The starting design is a nanobody that meets its target, peptidyl-tRNA hydrolase from Entamoeba, mainly through CDR2 and CDR3. Its structure and every outcome below come from prediction, with no affinity measured.

Target sequence: MEYKMVLCVRNDIPMSIGKKCSQCAHAAIGCFQKAMEISPECIIEWENQGAKKVVVKIEDVKEFEVMKQTYEELGILYYEVVDAGRTEINPGTITVLGVGPGPTVLIDVVTGDKHLL

Starting nanobody: QVQLVESGGGLVQAGGSLRLSCAASGRTDIINITGWFRQAPGKEREFVAAIYLIGGSTYYADSVKGRFTISRDNAKNTVYLQMNSLKPEDTAVYYCAASLGTIGVGKEKIYRYWGQGTQVTVSS

This is the structural model for those sequences.
Amino acid sequence: MEYKMVLCVRNDIPMSIGKKCSQCAHAAIGCFQKAMEISPECIIEWENQGAKKVVVKIEDVKEFEVMKQTYEELGILYYEVVDAGRTEINPGTITVLGVGPGPTVLIDVVTGDKHLL
Amino acid sequence: QVQLVESGGGLVQAGGSLRLSCAASGRTDIINITGWFRQAPGKEREFVAAIYLIGGSTYYADSVKGRFTISRDNAKNTVYLQMNSLKPEDTAVYYCAASLGTIGVGKEKIYRYWGQGTQVTVSS
Repeated sequence: MEYKMVLCVRNDIPMSIGKKCSQCAHAAIGCFQKAMEISPECIIEWENQGAKKVVVKIEDVKEFEVMKQTYEELGILYYEVVDAGRTEINPGTITVLGVGPGPTVLIDVVTGDKHLL
Repeated sequence: QVQLVESGGGLVQAGGSLRLSCAASGRTDIINITGWFRQAPGKEREFVAAIYLIGGSTYYADSVKGRFTISRDNAKNTVYLQMNSLKPEDTAVYYCAASLGTIGVGKEKIYRYWGQGTQVTVSS
């Protein structure tokens, strides 16, 4: 069964390319650490497959709430990156939703129709 | 697309043992977690135990920890619940359930496929 991680980046707020990259890195690390605590065997499987990561864009923060609700019902791990407000955007802004790693078939229930960043 | 069939239920004296089986058929390649839940008359269905089919990590409700053991035979697509030191409070219909997810093993909502249930009755 194929595994992947998806990084869902807010594209409706001002972030430089470098900021988007660093926020995605936070999301990937957050997902990894949380998954290692909860389901380390799933991390090992994802890594053995090549640790696939896909970056998609989100145009409205309300999409995150629908995604989180659905992933809770499917049993898929997610991690929110909240910016500390030290640079370009307001404190407490949710910038990236990291999803997985997990089965591609479940992750794509929500992210399958999102556009690549 | 996944069918689950429980077996091994029955009547047993307090202090006794039973082994339940959950045989899976159909698209079994999509299952990551198999769990056991139980429902006593007039009560909410509650989590008992779960096993990750990759790696074999196990999780137990506090009320059964140390008495029940969940195990798997992936070649037979079967998960077992060994129930030892049974108490009258363990009397319930036991359901096996399967999830494609990777987290939240104690939450009913992640389980997409359910068996018909098997009755376990523990008499004093």

Residues are numbered sequentially along each chain, without an antibody numbering scheme. In CDR3, Thr102 and Ile103 form backbone hydrogen bonds with target Gly75, in a loop just past a helix. Leu100 and Ile110 add nonpolar contact, and Lys109 forms a salt bridge with target Glu72. CDR2 meets target Ile38, Ser39 and Glu41, while Asn32 in CDR1 hydrogen-bonds to target Tyr3. Each mutant is built on the incumbent, the best design so far, and compared with it.

## Mutant 1

Q: Phenylalanine goes in place of binder Thr102, which lies against target Cys42 and Pro103, and glutamine in place of Arg112, which grazes target Leu74. Does predicted binding match, exceed or fall short of the incumbent's?

A: It falls far short, and no reliable complex emerges. A ring may be too bulky where the backbone must approach target Gly75, though Gln112 could contribute.

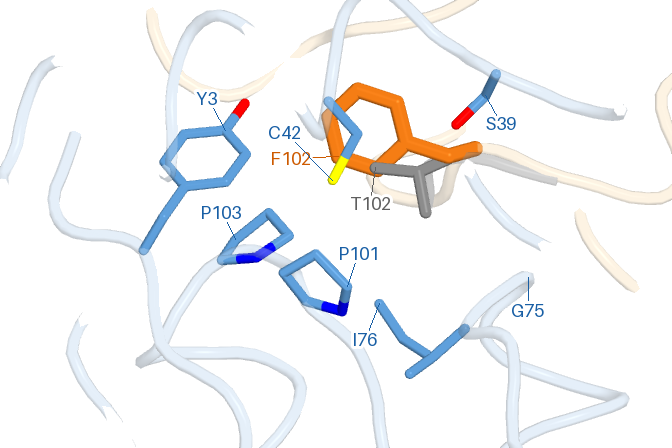
Phenylalanine (orange) in place of Thr102 (gray), with target residues including Cys42, Gly75 and Pro103 in blue. Each close-up shows one of several predicted models, with close polar atoms joined by dashes; the text follows the consensus of the predictions, so the two can differ.

## Mutant 2

Q: Suppose the binder has asparagine in place of Asp29, which brushes target Met1, and threonine in place of Ser57, which hydrogen-bonds to target Glu41. Is it predicted to bind more poorly?

A: No, about as well as before. Both contacts persist, plausibly because asparagine resembles aspartate in shape and threonine keeps a hydroxyl. The incumbent stays.

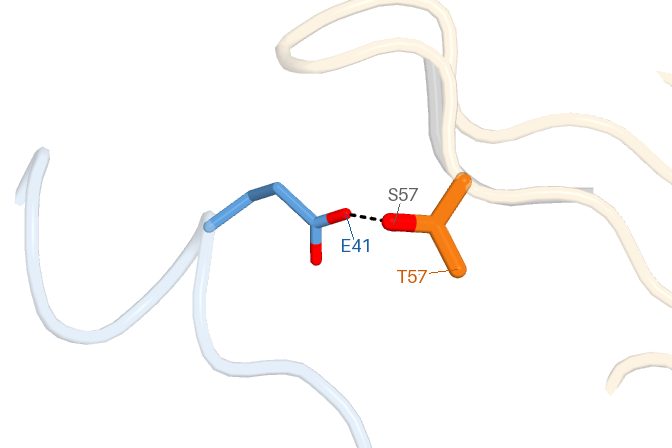
Threonine in place of Ser57, with target Glu41.

## Mutant 3

Q: The binder takes valine in place of Ile54, alanine in place of Gly101 and tyrosine in place of Arg112. The old residues lightly touch target Tyr3 and Glu41; Leu74, Gly75 and Leu106; and Leu74, respectively. Does predicted binding go down?

A: Yes, it goes down. Val54, Ala101 and Tyr112 settle against target Glu41, Gly75 and Leu74 respectively, and Leu100 reaches target Met1, but Ile110 loses target Gly75. The added methyl at 101 may crowd that loop.

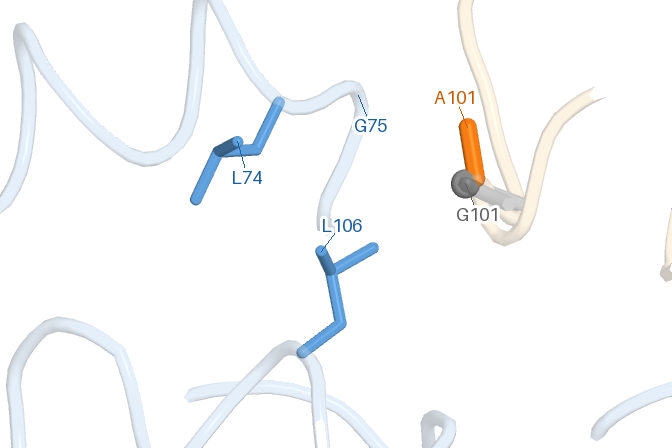
Alanine in place of Gly101, with target Leu74, Gly75 and Leu106.

## Mutant 4

Q: Binder Gly55 skims target Glu41, and Tyr59 hydrogen-bonds to the backbone of target Ile38. Could tyrosine in place of Gly55, with aspartate in place of Tyr59, tighten the predicted hold?

A: No, it is far looser, with no dependable placement. Tyrosine may overfill a tight turn, while aspartate lacks the old residue's reach and adds negative charge facing an acidic helix.

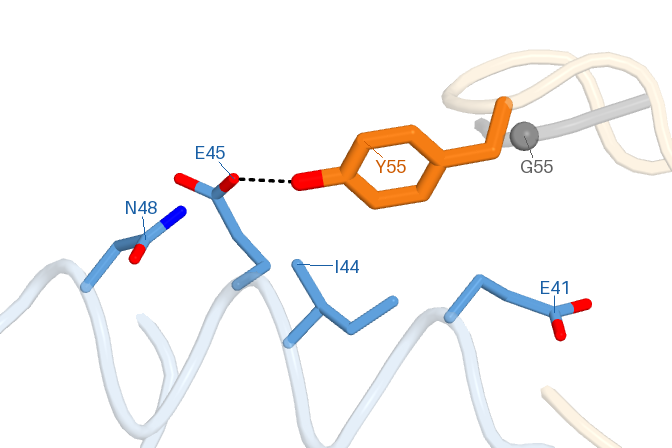
Tyrosine in place of Gly55, with target Glu41, Ile44, Glu45 and Asn48.

## Mutant 5

Q: Binder Ile30 grazes target Met1, and Ser57 hydrogen-bonds to target Glu41. With leucine in place of Ile30 and glycine in place of Ser57, is affinity predicted to be lost or gained?

A: It is gained, and this mutant becomes the incumbent. Neither new residue keeps a steady contact, and Thr102 loses target Pro103, but Ile54 now rests against target Tyr3, Glu41 and Glu45. Glycine may let CDR2 settle closer, although its effect cannot be separated from leucine's.

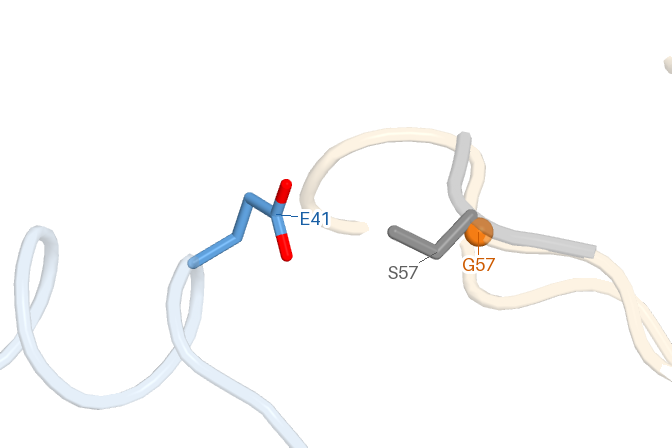
Glycine in place of Ser57, with target Glu41.

## Mutant 6

Q: Binder Ile54 contacts target Tyr3, Glu41 and Glu45, while Leu100 contacts target Met1, Pro103 and Leu106. With alanine in place of Ile54 and isoleucine in place of Leu100, how does predicted binding compare?

A: It falls short. Ala54 only brushes target Glu41, and Ile100 keeps just target Leu106. The lost packing may outweigh new bonds from Thr102 to the target Gly75 backbone and from Lys109 to target Glu73.

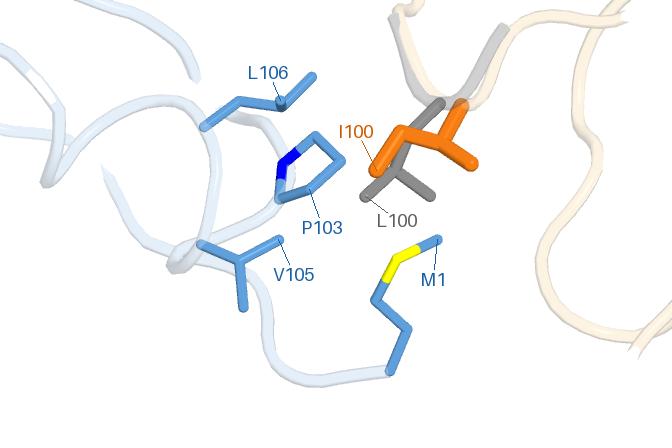
Isoleucine in place of Leu100, with target Met1, Pro103, Val105 and Leu106.

## Mutant 7

Q: Suppose isoleucine stands in place of binder Leu100, against target Met1, Pro103 and Leu106, and threonine in place of Ile103, against target Ile38, Gly75, Ile76 and Leu77. Is a poorer binder expected?

A: Yes, a poorer one. Ile100 retains only target Leu106. Thr103 keeps its backbone bond but loses target Ile38, and Ile54 leaves target Tyr3 and Glu45. Thinner packing with nothing to compensate is a likely cause.

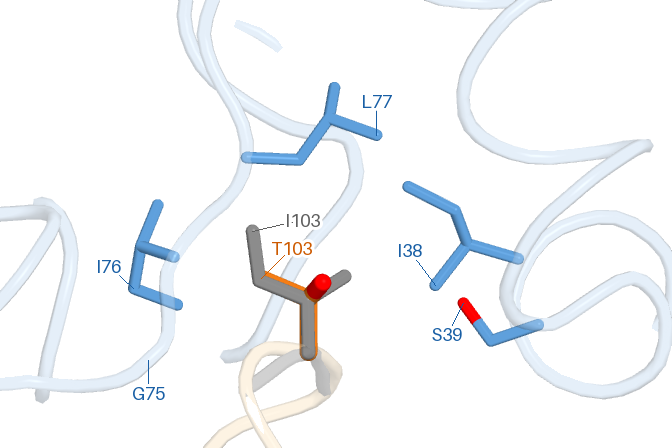
Threonine in place of Ile103, with target Ile38, Gly75, Ile76 and Leu77.

## Mutant 8

Q: The binder takes isoleucine in place of Leu30, which has no lasting contact, and phenylalanine in place of Leu100, which meets target Met1, Pro103 and Leu106. Does predicted binding drop?

A: Yes, sharply, and the complex cannot be modelled with confidence. The starting design accommodates Ile30, so suspicion falls on a ring too large for this nonpolar patch.

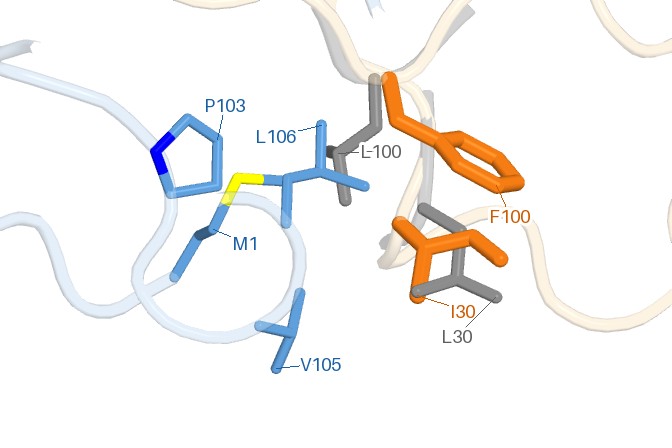
Phenylalanine in place of Leu100 and isoleucine in place of Leu30, with target Met1, Pro103 and Leu106.

## Mutant 9

Q: Binder Leu30 has no regular contact, Tyr59 bonds to the target Ile38 backbone, and Thr102 meets target Tyr3, Cys42 and Gly75. Could asparagine in place of Leu30, arginine in place of Tyr59 and serine in place of Thr102 strengthen the predicted hold?

A: No, it is far weaker, and the binder's position is unresolved. Losing the tyrosine ring or threonine's methyl could matter, but their effects are entangled.

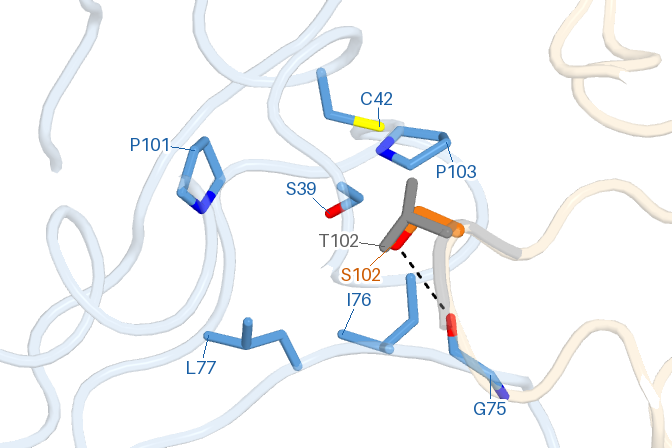
Serine in place of Thr102, with target Ser39, Cys42, Gly75 and Pro103.

## Mutant 10

Q: Binder Ile103 lies against target Ile38, Gly75, Ile76 and Leu77, while Gly104 makes no steady contact. With threonine in place of Ile103 and asparagine in place of Gly104, does predicted affinity fall or rise?

A: It rises, and both substitutions are carried forward. Thr103 gives up target Ile38, and Ile54 loses target Glu45, but Asn104 hydrogen-bonds to the backbone and side chain of target Glu72. This polar anchor near the helix end plausibly helps, though asparagine is not tested alone.

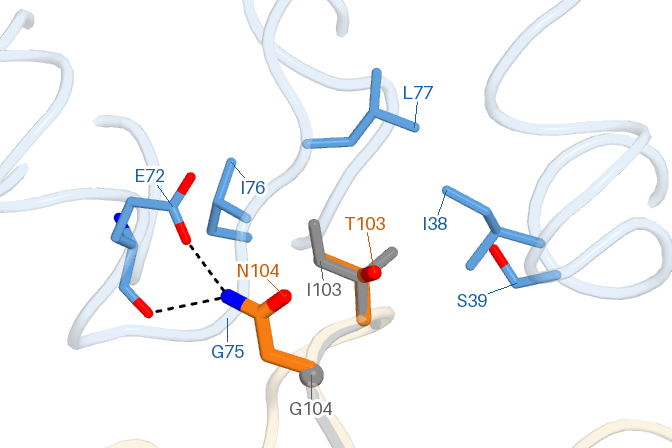
Threonine in place of Ile103 and asparagine in place of Gly104, with target Ile38, Glu72, Gly75 and Leu77.

## Mutant 11

Q: The binder takes lysine in place of Tyr52, tyrosine in place of Thr103 and glutamine in place of Arg112. The old residues meet target Ser39, the Gly75 loop and, faintly, Leu74, respectively. Is predicted binding retained?

A: It falls far short, leaving no trustworthy structure. Lysine removes a flat packing surface, and tyrosine may be too large at 103, but no single cause is established.

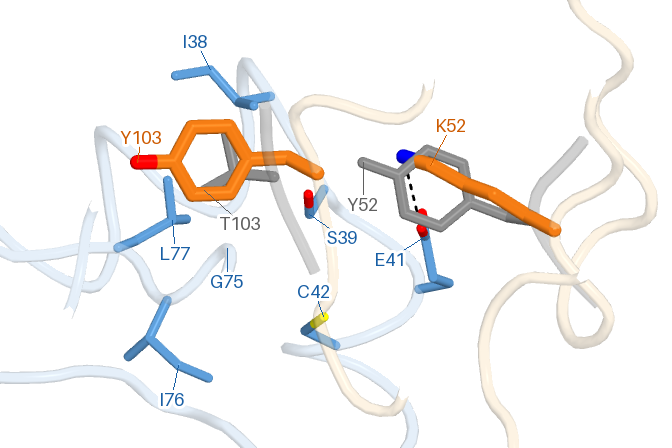
Tyrosine in place of Thr103 and lysine in place of Tyr52, with target Ile38, Ser39, Gly75 and Leu77.

## Mutant 12

Q: Suppose isoleucine stands in place of binder Leu30, Thr102 and Thr103. Leu30 brushes target Met1, Thr102 meets target Ser39, Cys42 and Gly75, and Thr103 lines the Gly75 loop. Is the binder predicted to be poorer?

A: Yes, poorer. Ile102 reaches target Pro103, Ile103 regains target Ile38, and Asn32 bonds to target Tyr3. However, the backbone bond to target Ser39 disappears and Leu100 loses target Pro103. Extra nonpolar bulk may disturb the fit of CDR3.

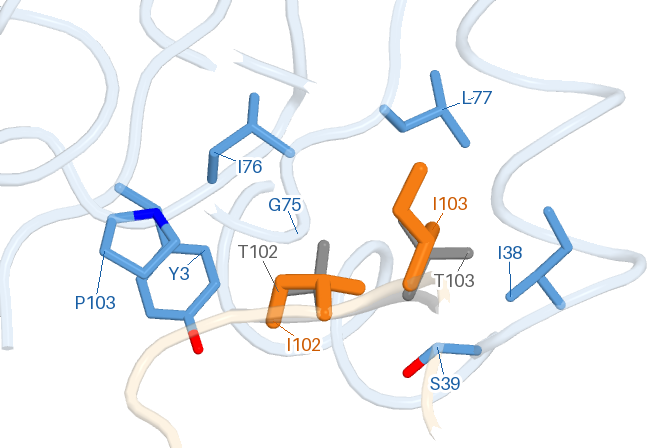
Isoleucine in place of Thr102 and Thr103, with target Ile38, Ser39, Gly75 and Pro103.

## Mutant 13

Q: Binder Leu30 grazes target Met1, and Leu100 rests against target Met1, Pro103 and Leu106. With isoleucine in place of each, does predicted binding decline?

A: Yes, it declines. Ile30 still grazes target Met1 and Asn32 gains a bond to target Tyr3, but Ile100 holds only target Leu106. Branching nearer the backbone may limit its reach in this setting.

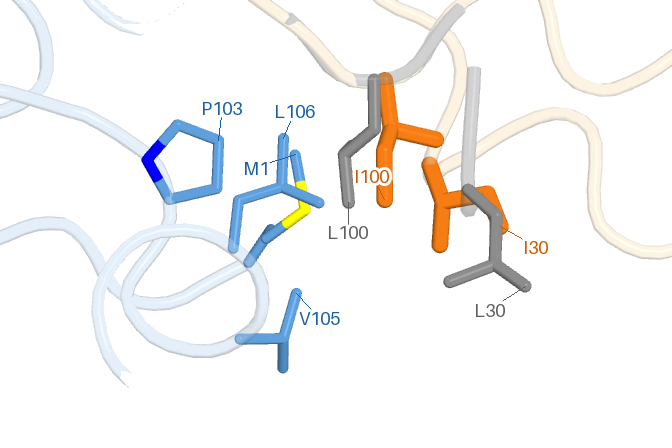
Isoleucine in place of Leu100 and Leu30, with target Met1, Pro103 and Leu106.

## Mutant 14

Q: Binder Gly101 skims target Leu74, Gly75 and Leu106, Thr103 lines the Gly75 loop, and Ile110 contacts target Leu74 and Gly75. Could glutamine in place of Gly101, isoleucine in place of Thr103 and phenylalanine in place of Ile110 tighten the predicted hold?

A: No, it is much looser, with no credible arrangement. Earlier incumbents accommodate Ile103, so crowding at 101 or 110 seems likelier.

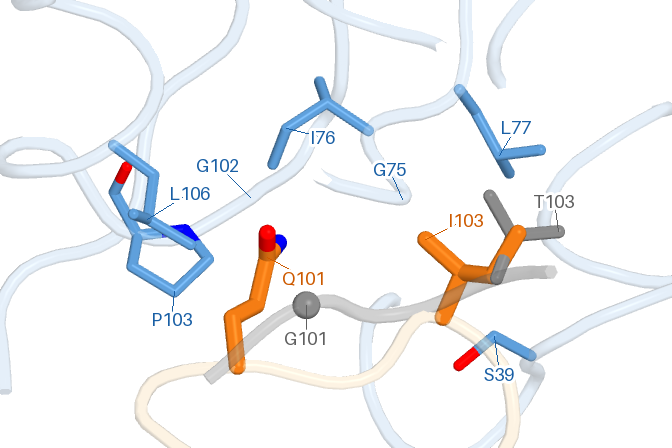
Isoleucine in place of Thr103 and glutamine in place of Gly101, with target Gly75, Leu77 and Leu106.

## Mutant 15

Q: Binder Leu53 has no steady contact, Ile54 meets target Glu41, and Leu100 meets target Met1, Pro103 and Leu106. With methionine in place of Leu53, alanine in place of Ile54 and isoleucine in place of Leu100, is predicted affinity lost or gained?

A: It is gained, making this the incumbent. Met53 makes no lasting contact, Ala54 keeps target Glu41, and Ile100 holds target Met1 and Leu106. Leu30 also meets target Met1, while Asn32 and Thr102 gain hydrogen bonds to target Tyr3 and the Gly75 backbone. Tyr59 loses its bond, and Asn104 its bond to the target Glu72 side chain.

Ala54 and Ile100 accompany a predicted loss in mutant 6, so context appears to matter. Met53 or the inherited Thr103 and Asn104 may shift the loops, but the contacts do not settle this.

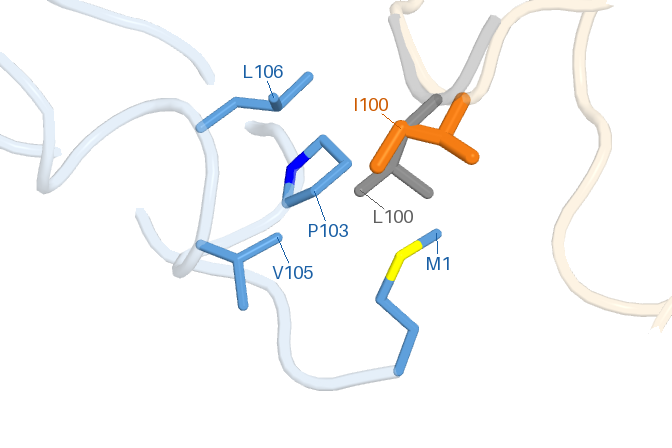
Isoleucine in place of Leu100, with target Met1, Pro103, Val105 and Leu106.

## Mutant 16

Q: Binder Asn32 hydrogen-bonds to target Tyr3, and Tyr59 brushes target Ile38. With isoleucine in place of Asn32 and leucine in place of Tyr59, does predicted binding hold up?

A: It falls far short, and the docking is uncertain. Isoleucine's side chain cannot hydrogen-bond to the target tyrosine, and Tyr59 may matter beyond its light contact.

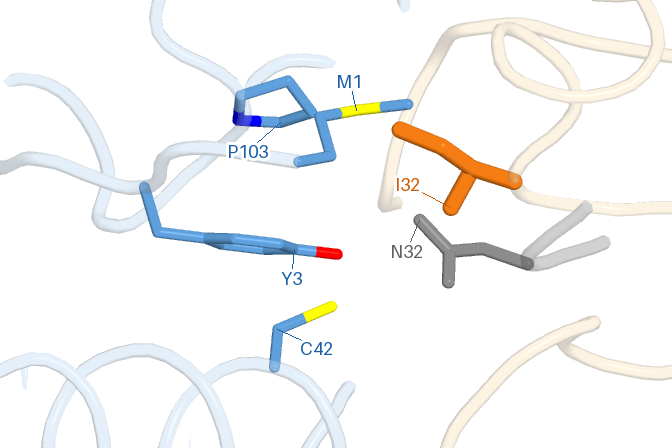
Isoleucine in place of Asn32, with target Met1, Tyr3, Cys42 and Pro103.

## Mutant 17

Q: Suppose the binder has tryptophan in place of Asn32, asparagine in place of Ala54 and lysine in place of Asn104. The old residues engage target Tyr3, Glu41 and the Glu72 backbone, respectively. Is a poorer binder predicted?

A: Yes, a far poorer one, with no reliable placement. Tryptophan may crowd target Tyr3, and lysine, despite its complementary charge, may not reproduce the short backbone bond.

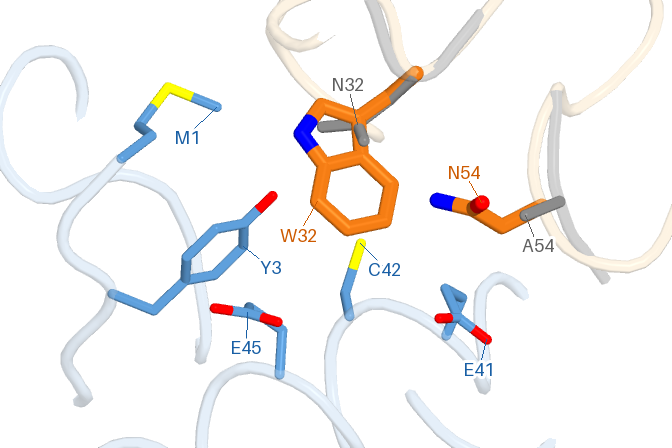
Tryptophan in place of Asn32 and asparagine in place of Ala54, laid onto the incumbent's pose, with target Tyr3, Glu41 and Glu45.

## Mutant 18

Q: Binder Tyr52 rests against target Ser39, Tyr59 grazes target Ile38, and Ile110 meets target Glu73, Leu74 and Gly75. With valine in place of Tyr52, tryptophan in place of Tyr59 and serine in place of Ile110, does predicted binding go down?

A: Yes, steeply, and no convincing complex forms. Valine and serine probably remove packing on separate sides of the interface, while tryptophan's share is unknown.

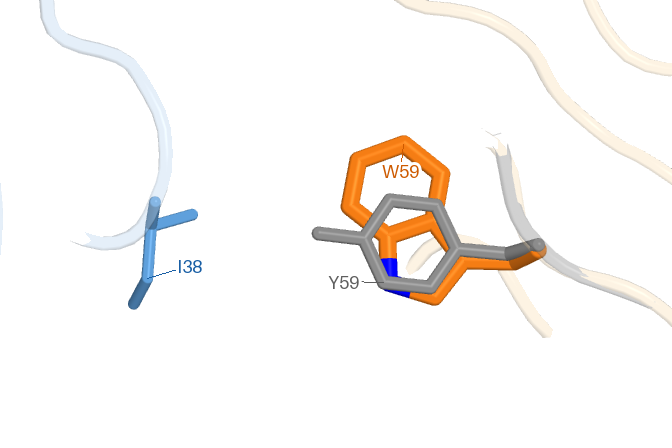
Tryptophan in place of Tyr59, laid onto the incumbent's pose, with target Ile38.

## The resulting design

Mutant 15 is the best overall, predicted to bind far better than the start, with a moderately confident interface. It carries Leu30, Met53, Ala54, Gly57, Ile100, Thr103 and Asn104.

Final nanobody: QVQLVESGGGLVQAGGSLRLSCAASGRTDLINITGWFRQAPGKEREFVAAIYMAGGGTYYADSVKGRFTISRDNAKNTVYLQMNSLKPEDTAVYYCAASIGTTNVGKEKIYRYWGQGTQVTVSS

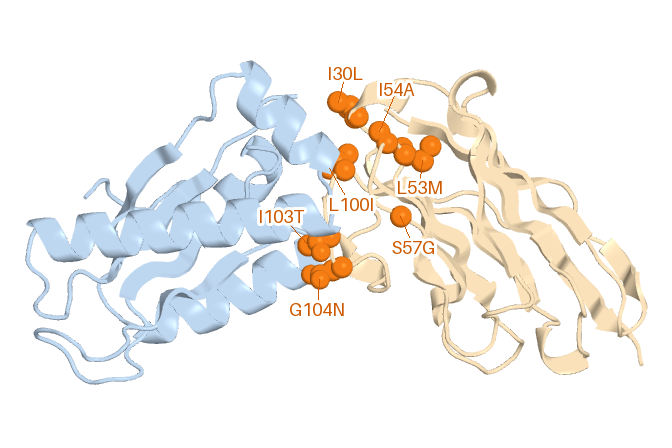
The whole final complex, with the target pale blue, the binder pale orange and the changed side chains as orange spheres.

## What this target wants

The predictions favor a CDR3 whose backbone hydrogen-bonds to target Gly75 through compact threonines at 102 and 103, with glycine at 101. Aliphatic side chains suit the flanks: Ile110 against target Leu74, and leucine or isoleucine at 100, depending on context, against target Met1 and Leu106. Polar and positive groups suit the acidic helix, where Asn104 bonds to the target Glu72 backbone and Lys107 and Lys109 form salt bridges with target Glu72 and Glu73.

Elsewhere on the binder, they favor Leu30 against target Met1, Asn32 bonding to target Tyr3, Tyr52 against target Ser39, and a nonpolar residue at 54 beside target Glu41. The hydrogen bond from position 57 appears dispensable.

They disfavor aromatic rings at binder positions 100, 102 and 103, and replacing Asn32, Tyr52, Tyr59 or Ile110. Each such substitution comes with others in a mutant showing a large predicted loss, so these warnings remain inferences.